Student: The target is a streptococcal tyrosine-type recombinase/integrase, with this sequence: MLTYHQSTTVNDDPFIHPEYLNFVKISSKKPLHKSRVAIHLIAVTGLRFSEAMGVDLTDIDRDNKLIHITKTYKVYGKSKGYAPTKNPSSLRDVPISQETIKLLDEYIATFRPVQRIIEGLSNTAANKALKRLVGRDVHVHSLRYIVK

The starting minibinder is: MSEEEVREMLRQSERMMRAFERVADELEAEGVSEEVIKQLQYAFNQGLYAYQDNGGRMTYEEFKREVLQYVDEDVRPLMEEVIRRAFEIVQNQ

Where do they meet?

Tutor: Binder helix 1 lies against the target's Pro14, His139, His141 and Tyr145. Helix 2 runs from the target's loop around Tyr76, past Asn123, to Arg48 and Arg144. All structures and binding outcomes here are computed estimates, and none has been measured.

Student: Each mutant builds on the best design so far. What does the binder's lysine 38 to glutamate do?

Tutor: Predicted affinity rises, so Glu38 stays. Lysine rests against the target's Tyr76 and Ser122. Glutamate keeps the Tyr76 contact and hydrogen-bonds to Thr124, which may suit an acceptor nearby.

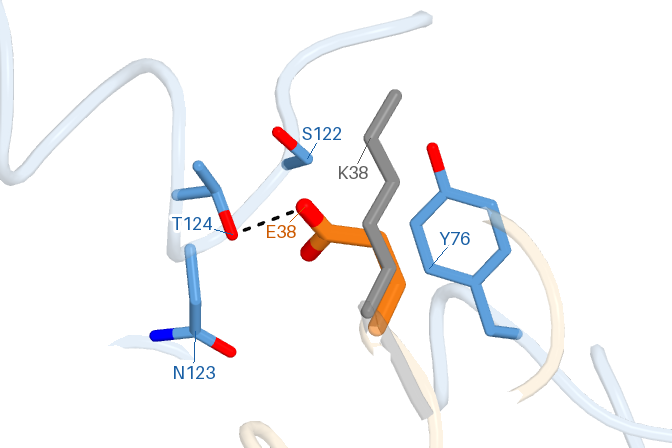
Lysine 38 to glutamate, with the old side chain gray, the new one orange, and target residues including Tyr76 and Thr124 blue. Only one of the repeated predictions is pictured each time, with dashes for its possible hydrogen bonds; the description keeps to bonds found in a majority of the models.

Student: And methionine 17 to phenylalanine, in helix 1?

Tutor: This raises predicted affinity and is carried forward. Both side chains touch the target's His139 and His141, but a flat, rigid ring probably fits the histidines better than a flexible chain.

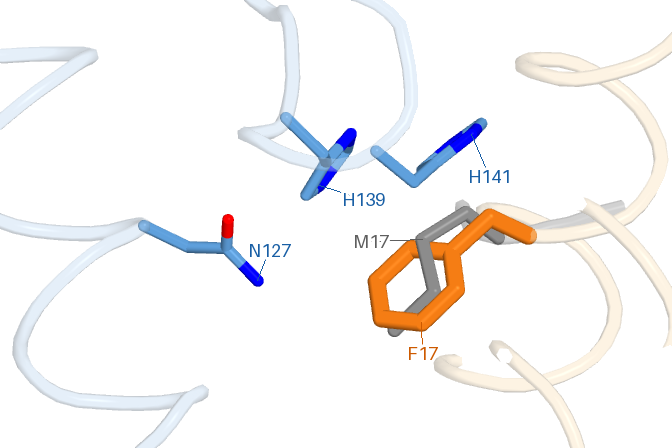
Methionine 17 to phenylalanine beside target His139 and His141.

Student: What about asparagine 45 to methionine, in helix 2?

Tutor: Predicted affinity falls. A hydrogen bond to the target's Asn123 gives way to packing against Phe49 and Asn123. Contacts loosen elsewhere in both helices, suggesting that the longer side chain disturbs the fit.

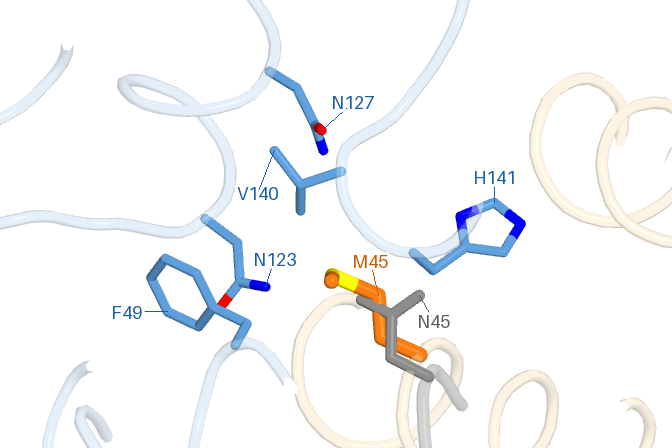
Asparagine 45 to methionine near target Phe49 and Asn123.

Student: Glutamine 39 to methionine?

Tutor: The mutant loses predicted affinity. Glutamine sits against the target's Gly77, whereas methionine only grazes Tyr76 and Gly77. A polar amide may suit that loop better.

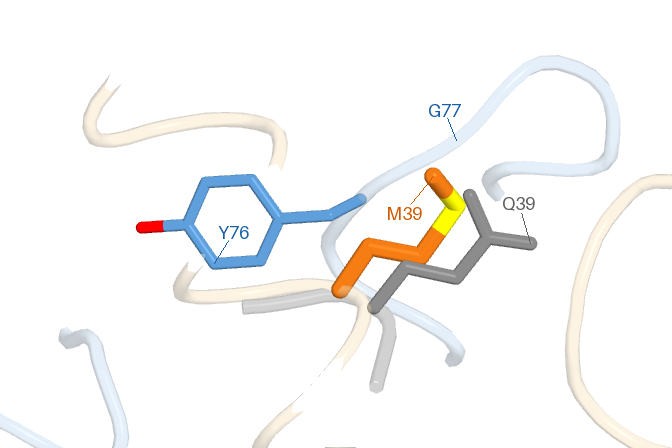
Glutamine 39 to methionine beside target Tyr76 and Gly77.

Student: Suppose glutamine 39 to methionine comes with glutamine 12 to aspartate.

Tutor: Predicted affinity falls steeply. Met39 again skims the loop, and the binder's Glu35 loses its hold there. Aspartate seems to add a cost, although binder position 12 has no lasting target contact with either residue. It might weaken helix 1, being a poor helix former.

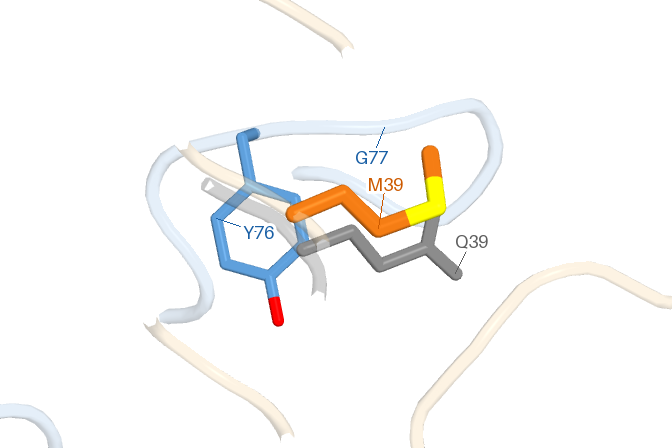
Glutamine 39 to methionine in this double mutant, with target Tyr76 and Gly77.

Student: And leucine 10 to valine with glutamine 39 to methionine?

Tutor: Predicted affinity is about level, so neither is kept. Leucine touches the target's Pro14, Ser142 and Tyr145, and valine only Tyr145. Since Met39 alone is unfavorable, valine may compensate, though the contacts don't show how.

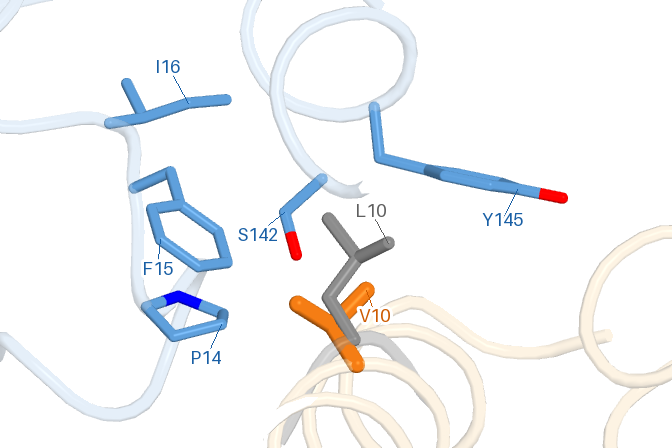
Leucine 10 to valine near target Pro14, Ser142 and Tyr145.

Student: How about glutamate 21 to aspartate plus glutamine 52 to proline?

Tutor: Together they lower predicted affinity. Asp21 keeps the salt bridge to the target's Lys131 but sits near negatively charged Asp137. Pro52 gives up glutamine's hydrogen bonds to the target's His141, Arg144 and Tyr145, and may distort helix 2. Either could be responsible.

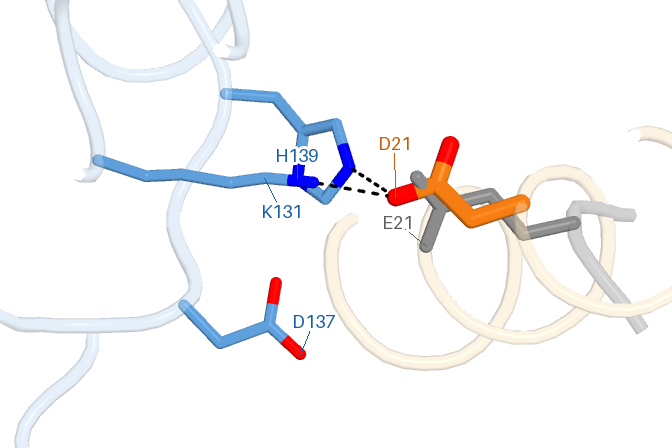
Glutamate 21 to aspartate among target Lys131, Asp137 and His139.

Student: What does methionine 9 to tryptophan do?

Tutor: Down goes the predicted affinity. Both residues lean on the target's Tyr145, but with tryptophan the binder's Val6, Arg7 and Glu14 lose packing. The bulky ring may nudge helix 1 out of place.

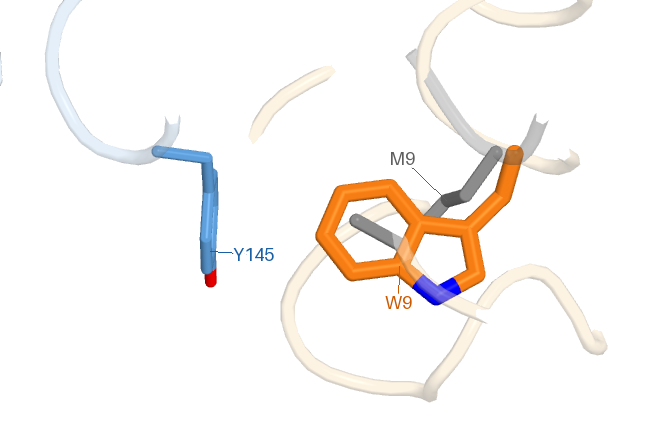
Methionine 9 to tryptophan against target Tyr145.

Student: And asparagine 45 to tyrosine?

Tutor: There is a large fall in predicted affinity. Tyrosine trades the hydrogen bond to the target's Asn123 for one to Asn127, while the binder's Glu14 and Glu35 lose contacts. As with methionine, the site appears to lack room.

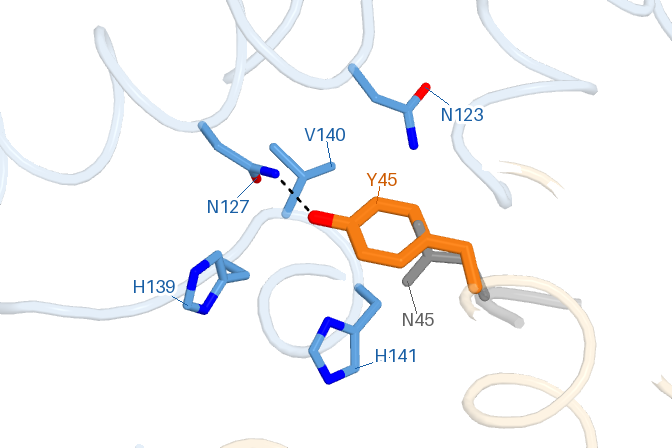
Asparagine 45 to tyrosine near target Asn123 and Asn127.

Student: Tyrosine 49 to leucine, further along helix 2?

Tutor: Predicted affinity falls sharply. Tyrosine nestles among the target's Arg48, His141 and Arg144 and hydrogen-bonds to the backbone of Phe49. Leucine has neither ring nor hydroxyl, and the binder can no longer be placed reliably.

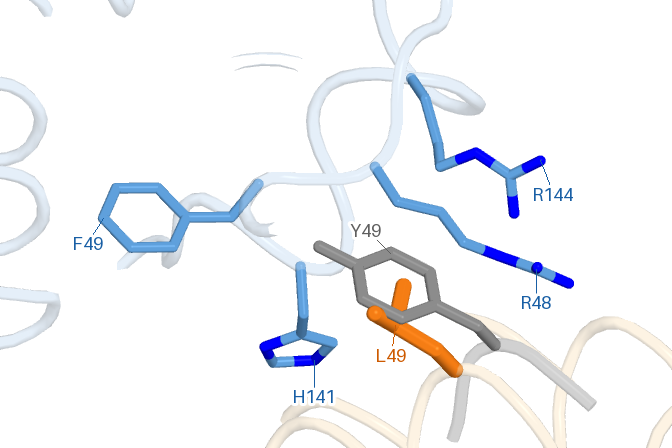
Tyrosine 49 to leucine among target Arg48, Phe49, His141 and Arg144.

Student: What of glutamate 35 to leucine with aspartate 72 to phenylalanine?

Tutor: The pair brings a steep fall in predicted affinity. Glu35 in helix 2 and Asp72 in a binder loop hydrogen-bond to the target's backbone at Gly77 and Lys78, respectively. Leucine loses touch, phenylalanine just brushes Ser79, and the binder's Asp74 loses its salt bridge to Lys78. This target loop seems to prefer polar partners, though the mutations' effects can't be separated.

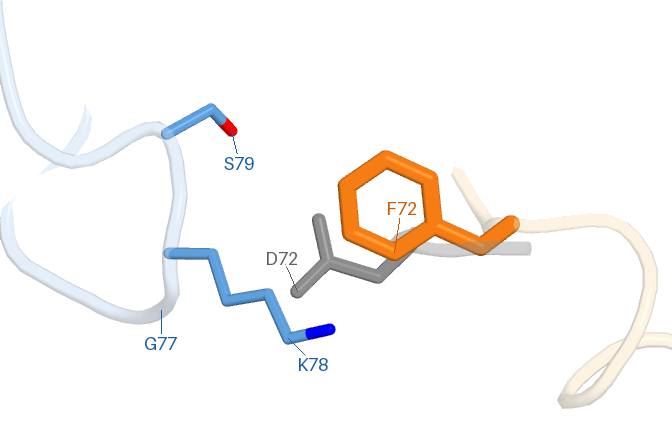
Aspartate 72 to phenylalanine beside target Gly77, Lys78 and Ser79.

Student: And aspartate 53 to asparagine?

Tutor: Predicted affinity falls a long way, and the binding arrangement becomes uncertain. Aspartate forms salt bridges with the target's Arg48 and Arg144. Asparagine is similar in size but neutral, so the charge is probably what matters.

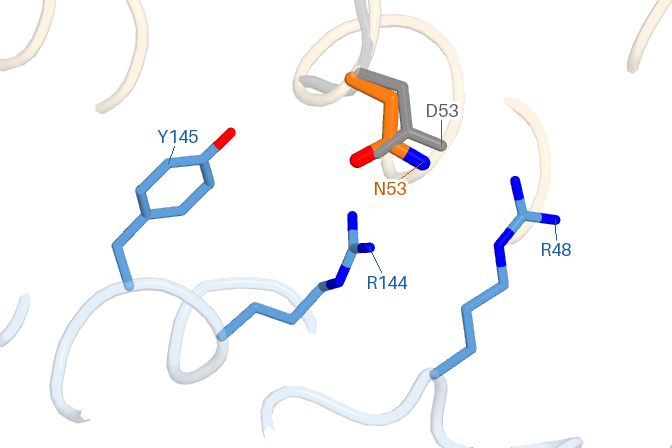
Aspartate 53 to asparagine, overlaid on the earlier design's pose, with target Arg48 and Arg144.

Student: How does tyrosine 49 to isoleucine fare?

Tutor: It causes a large fall in predicted affinity, again without a dependable pose. Like leucine, isoleucine cannot offer the target's arginines an aromatic face or reproduce the backbone hydrogen bond. Hydrophobicity alone seems insufficient.

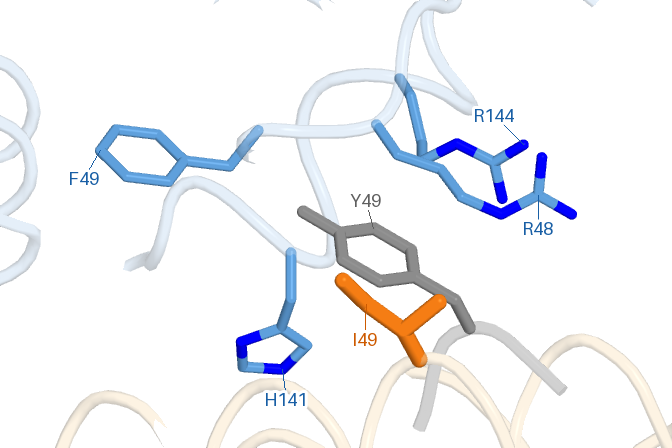
Tyrosine 49 to isoleucine among target Arg48, Phe49, His141 and Arg144.

Student: What about glutamine 41 to histidine with tyrosine 42 to phenylalanine?

Tutor: Predicted affinity rises, and both join the best design so far. His41 rests on the target's Thr124, where glutamine made a hydrogen bond. Phe42 retains tyrosine's contacts with the target's Ser50 and Lys74 and adds Phe49, Val75 and Asn123. The binder's Glu38 also gains hydrogen bonds. Closer packing may help, but neither mutation can be credited alone.

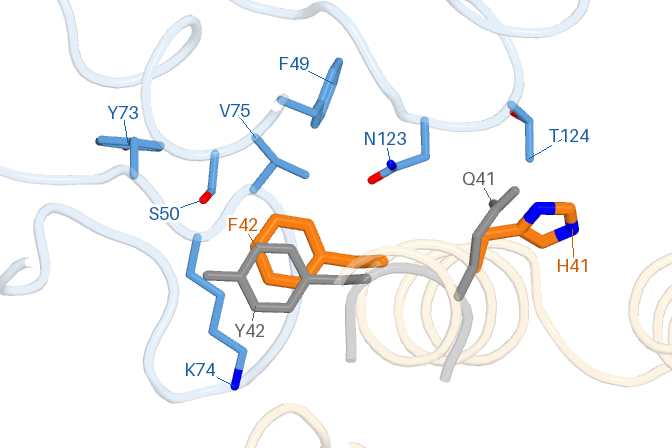
Glutamine 41 to histidine and tyrosine 42 to phenylalanine, near target Phe49, Lys74, Val75 and Thr124.

Student: And glutamine 39 to methionine on this background?

Tutor: Here predicted affinity falls heavily. Glutamine now lies against the target's Tyr76 as well as Gly77, while methionine scarcely meets either. The binder's Glu35 also detaches, so Gln39 may help seat this end of helix 2.

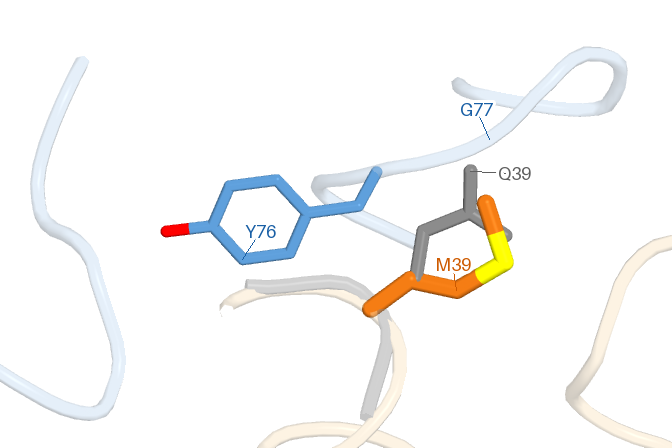
Glutamine 39 to methionine next to target Tyr76 and Gly77.

Student: What happens with leucine 10 to valine plus phenylalanine 42 to glutamate?

Tutor: The combination lifts predicted affinity, and both are kept. Val10 stays on the target's Tyr145 and swaps Pro14 for Phe15. Glu42 gives up some of the ring's packing but hydrogen-bonds to the target's backbone at Val75 and Tyr76. A carboxylate suits exposed backbone NH groups, though the gain could come from either mutation.

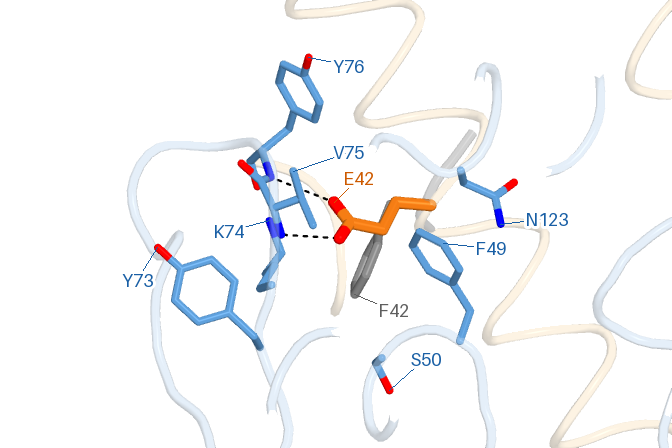
Phenylalanine 42 to glutamate beside target Lys74, Val75 and Tyr76.

Student: And tyrosine 49 to arginine with glutamine 52 to tyrosine?

Tutor: Predicted affinity falls markedly. Arg49 loses tyrosine's backbone hydrogen bond and reaches the target's Lys86 and Ser90, bringing positive charge close to Arg48. Tyr52 touches the target's His141 and Tyr145 but lacks glutamine's hydrogen bond to Arg144. The binder shifts position. Repulsion is plausible, though both mutations may contribute.

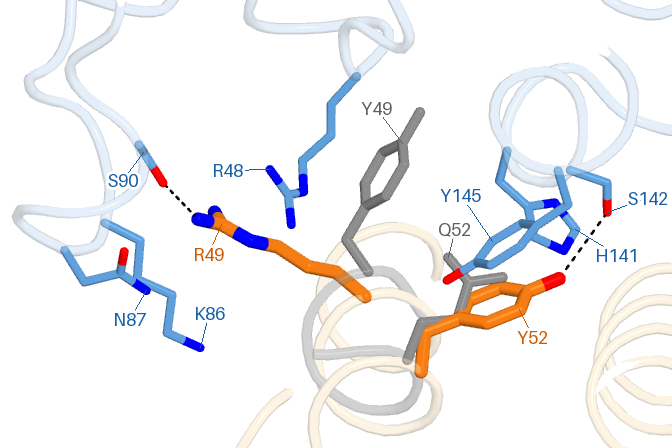
Tyrosine 49 to arginine and glutamine 52 to tyrosine, near target Arg48, Lys86, His141 and Tyr145.

Student: Which design is best overall?

Tutor: The one carrying Val10, Phe17, Glu38, His41 and Glu42. Its predicted affinity is far above the starting design's, and its interface is confidently modelled. Its sequence is: MSEEEVREMVRQSERMFRAFERVADELEAEGVSEEVIEQLHEAFNQGLYAYQDNGGRMTYEEFKREVLQYVDEDVRPLMEEVIRRAFEIVQNQ

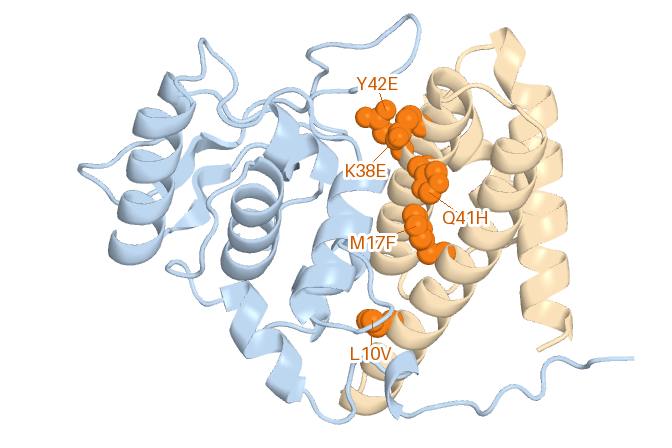
The final complex, with the target pale blue, the binder pale orange and the changed side chains as orange spheres.

Student: So what does this target want from a binder?

Tutor: The predictions favor tyrosine at binder position 49 and a negative charge at 53, both facing the target's Arg48 and Arg144, with Gln52 hydrogen-bonding alongside. On helix 1, they favor an aromatic ring at 17 against the target's histidines and modest hydrophobic residues at 9 and 10 against Tyr145.

Around the target's Tyr76 loop and Thr124, they favor polar binder residues: Glu38 and Gln39, and, on evidence from paired mutations, Glu35, Glu42 and Asp72. They argue against bulk at 9 or 45, methionine at 39, aliphatic replacements at 49, neutralizing 53, and probably aspartate at 12.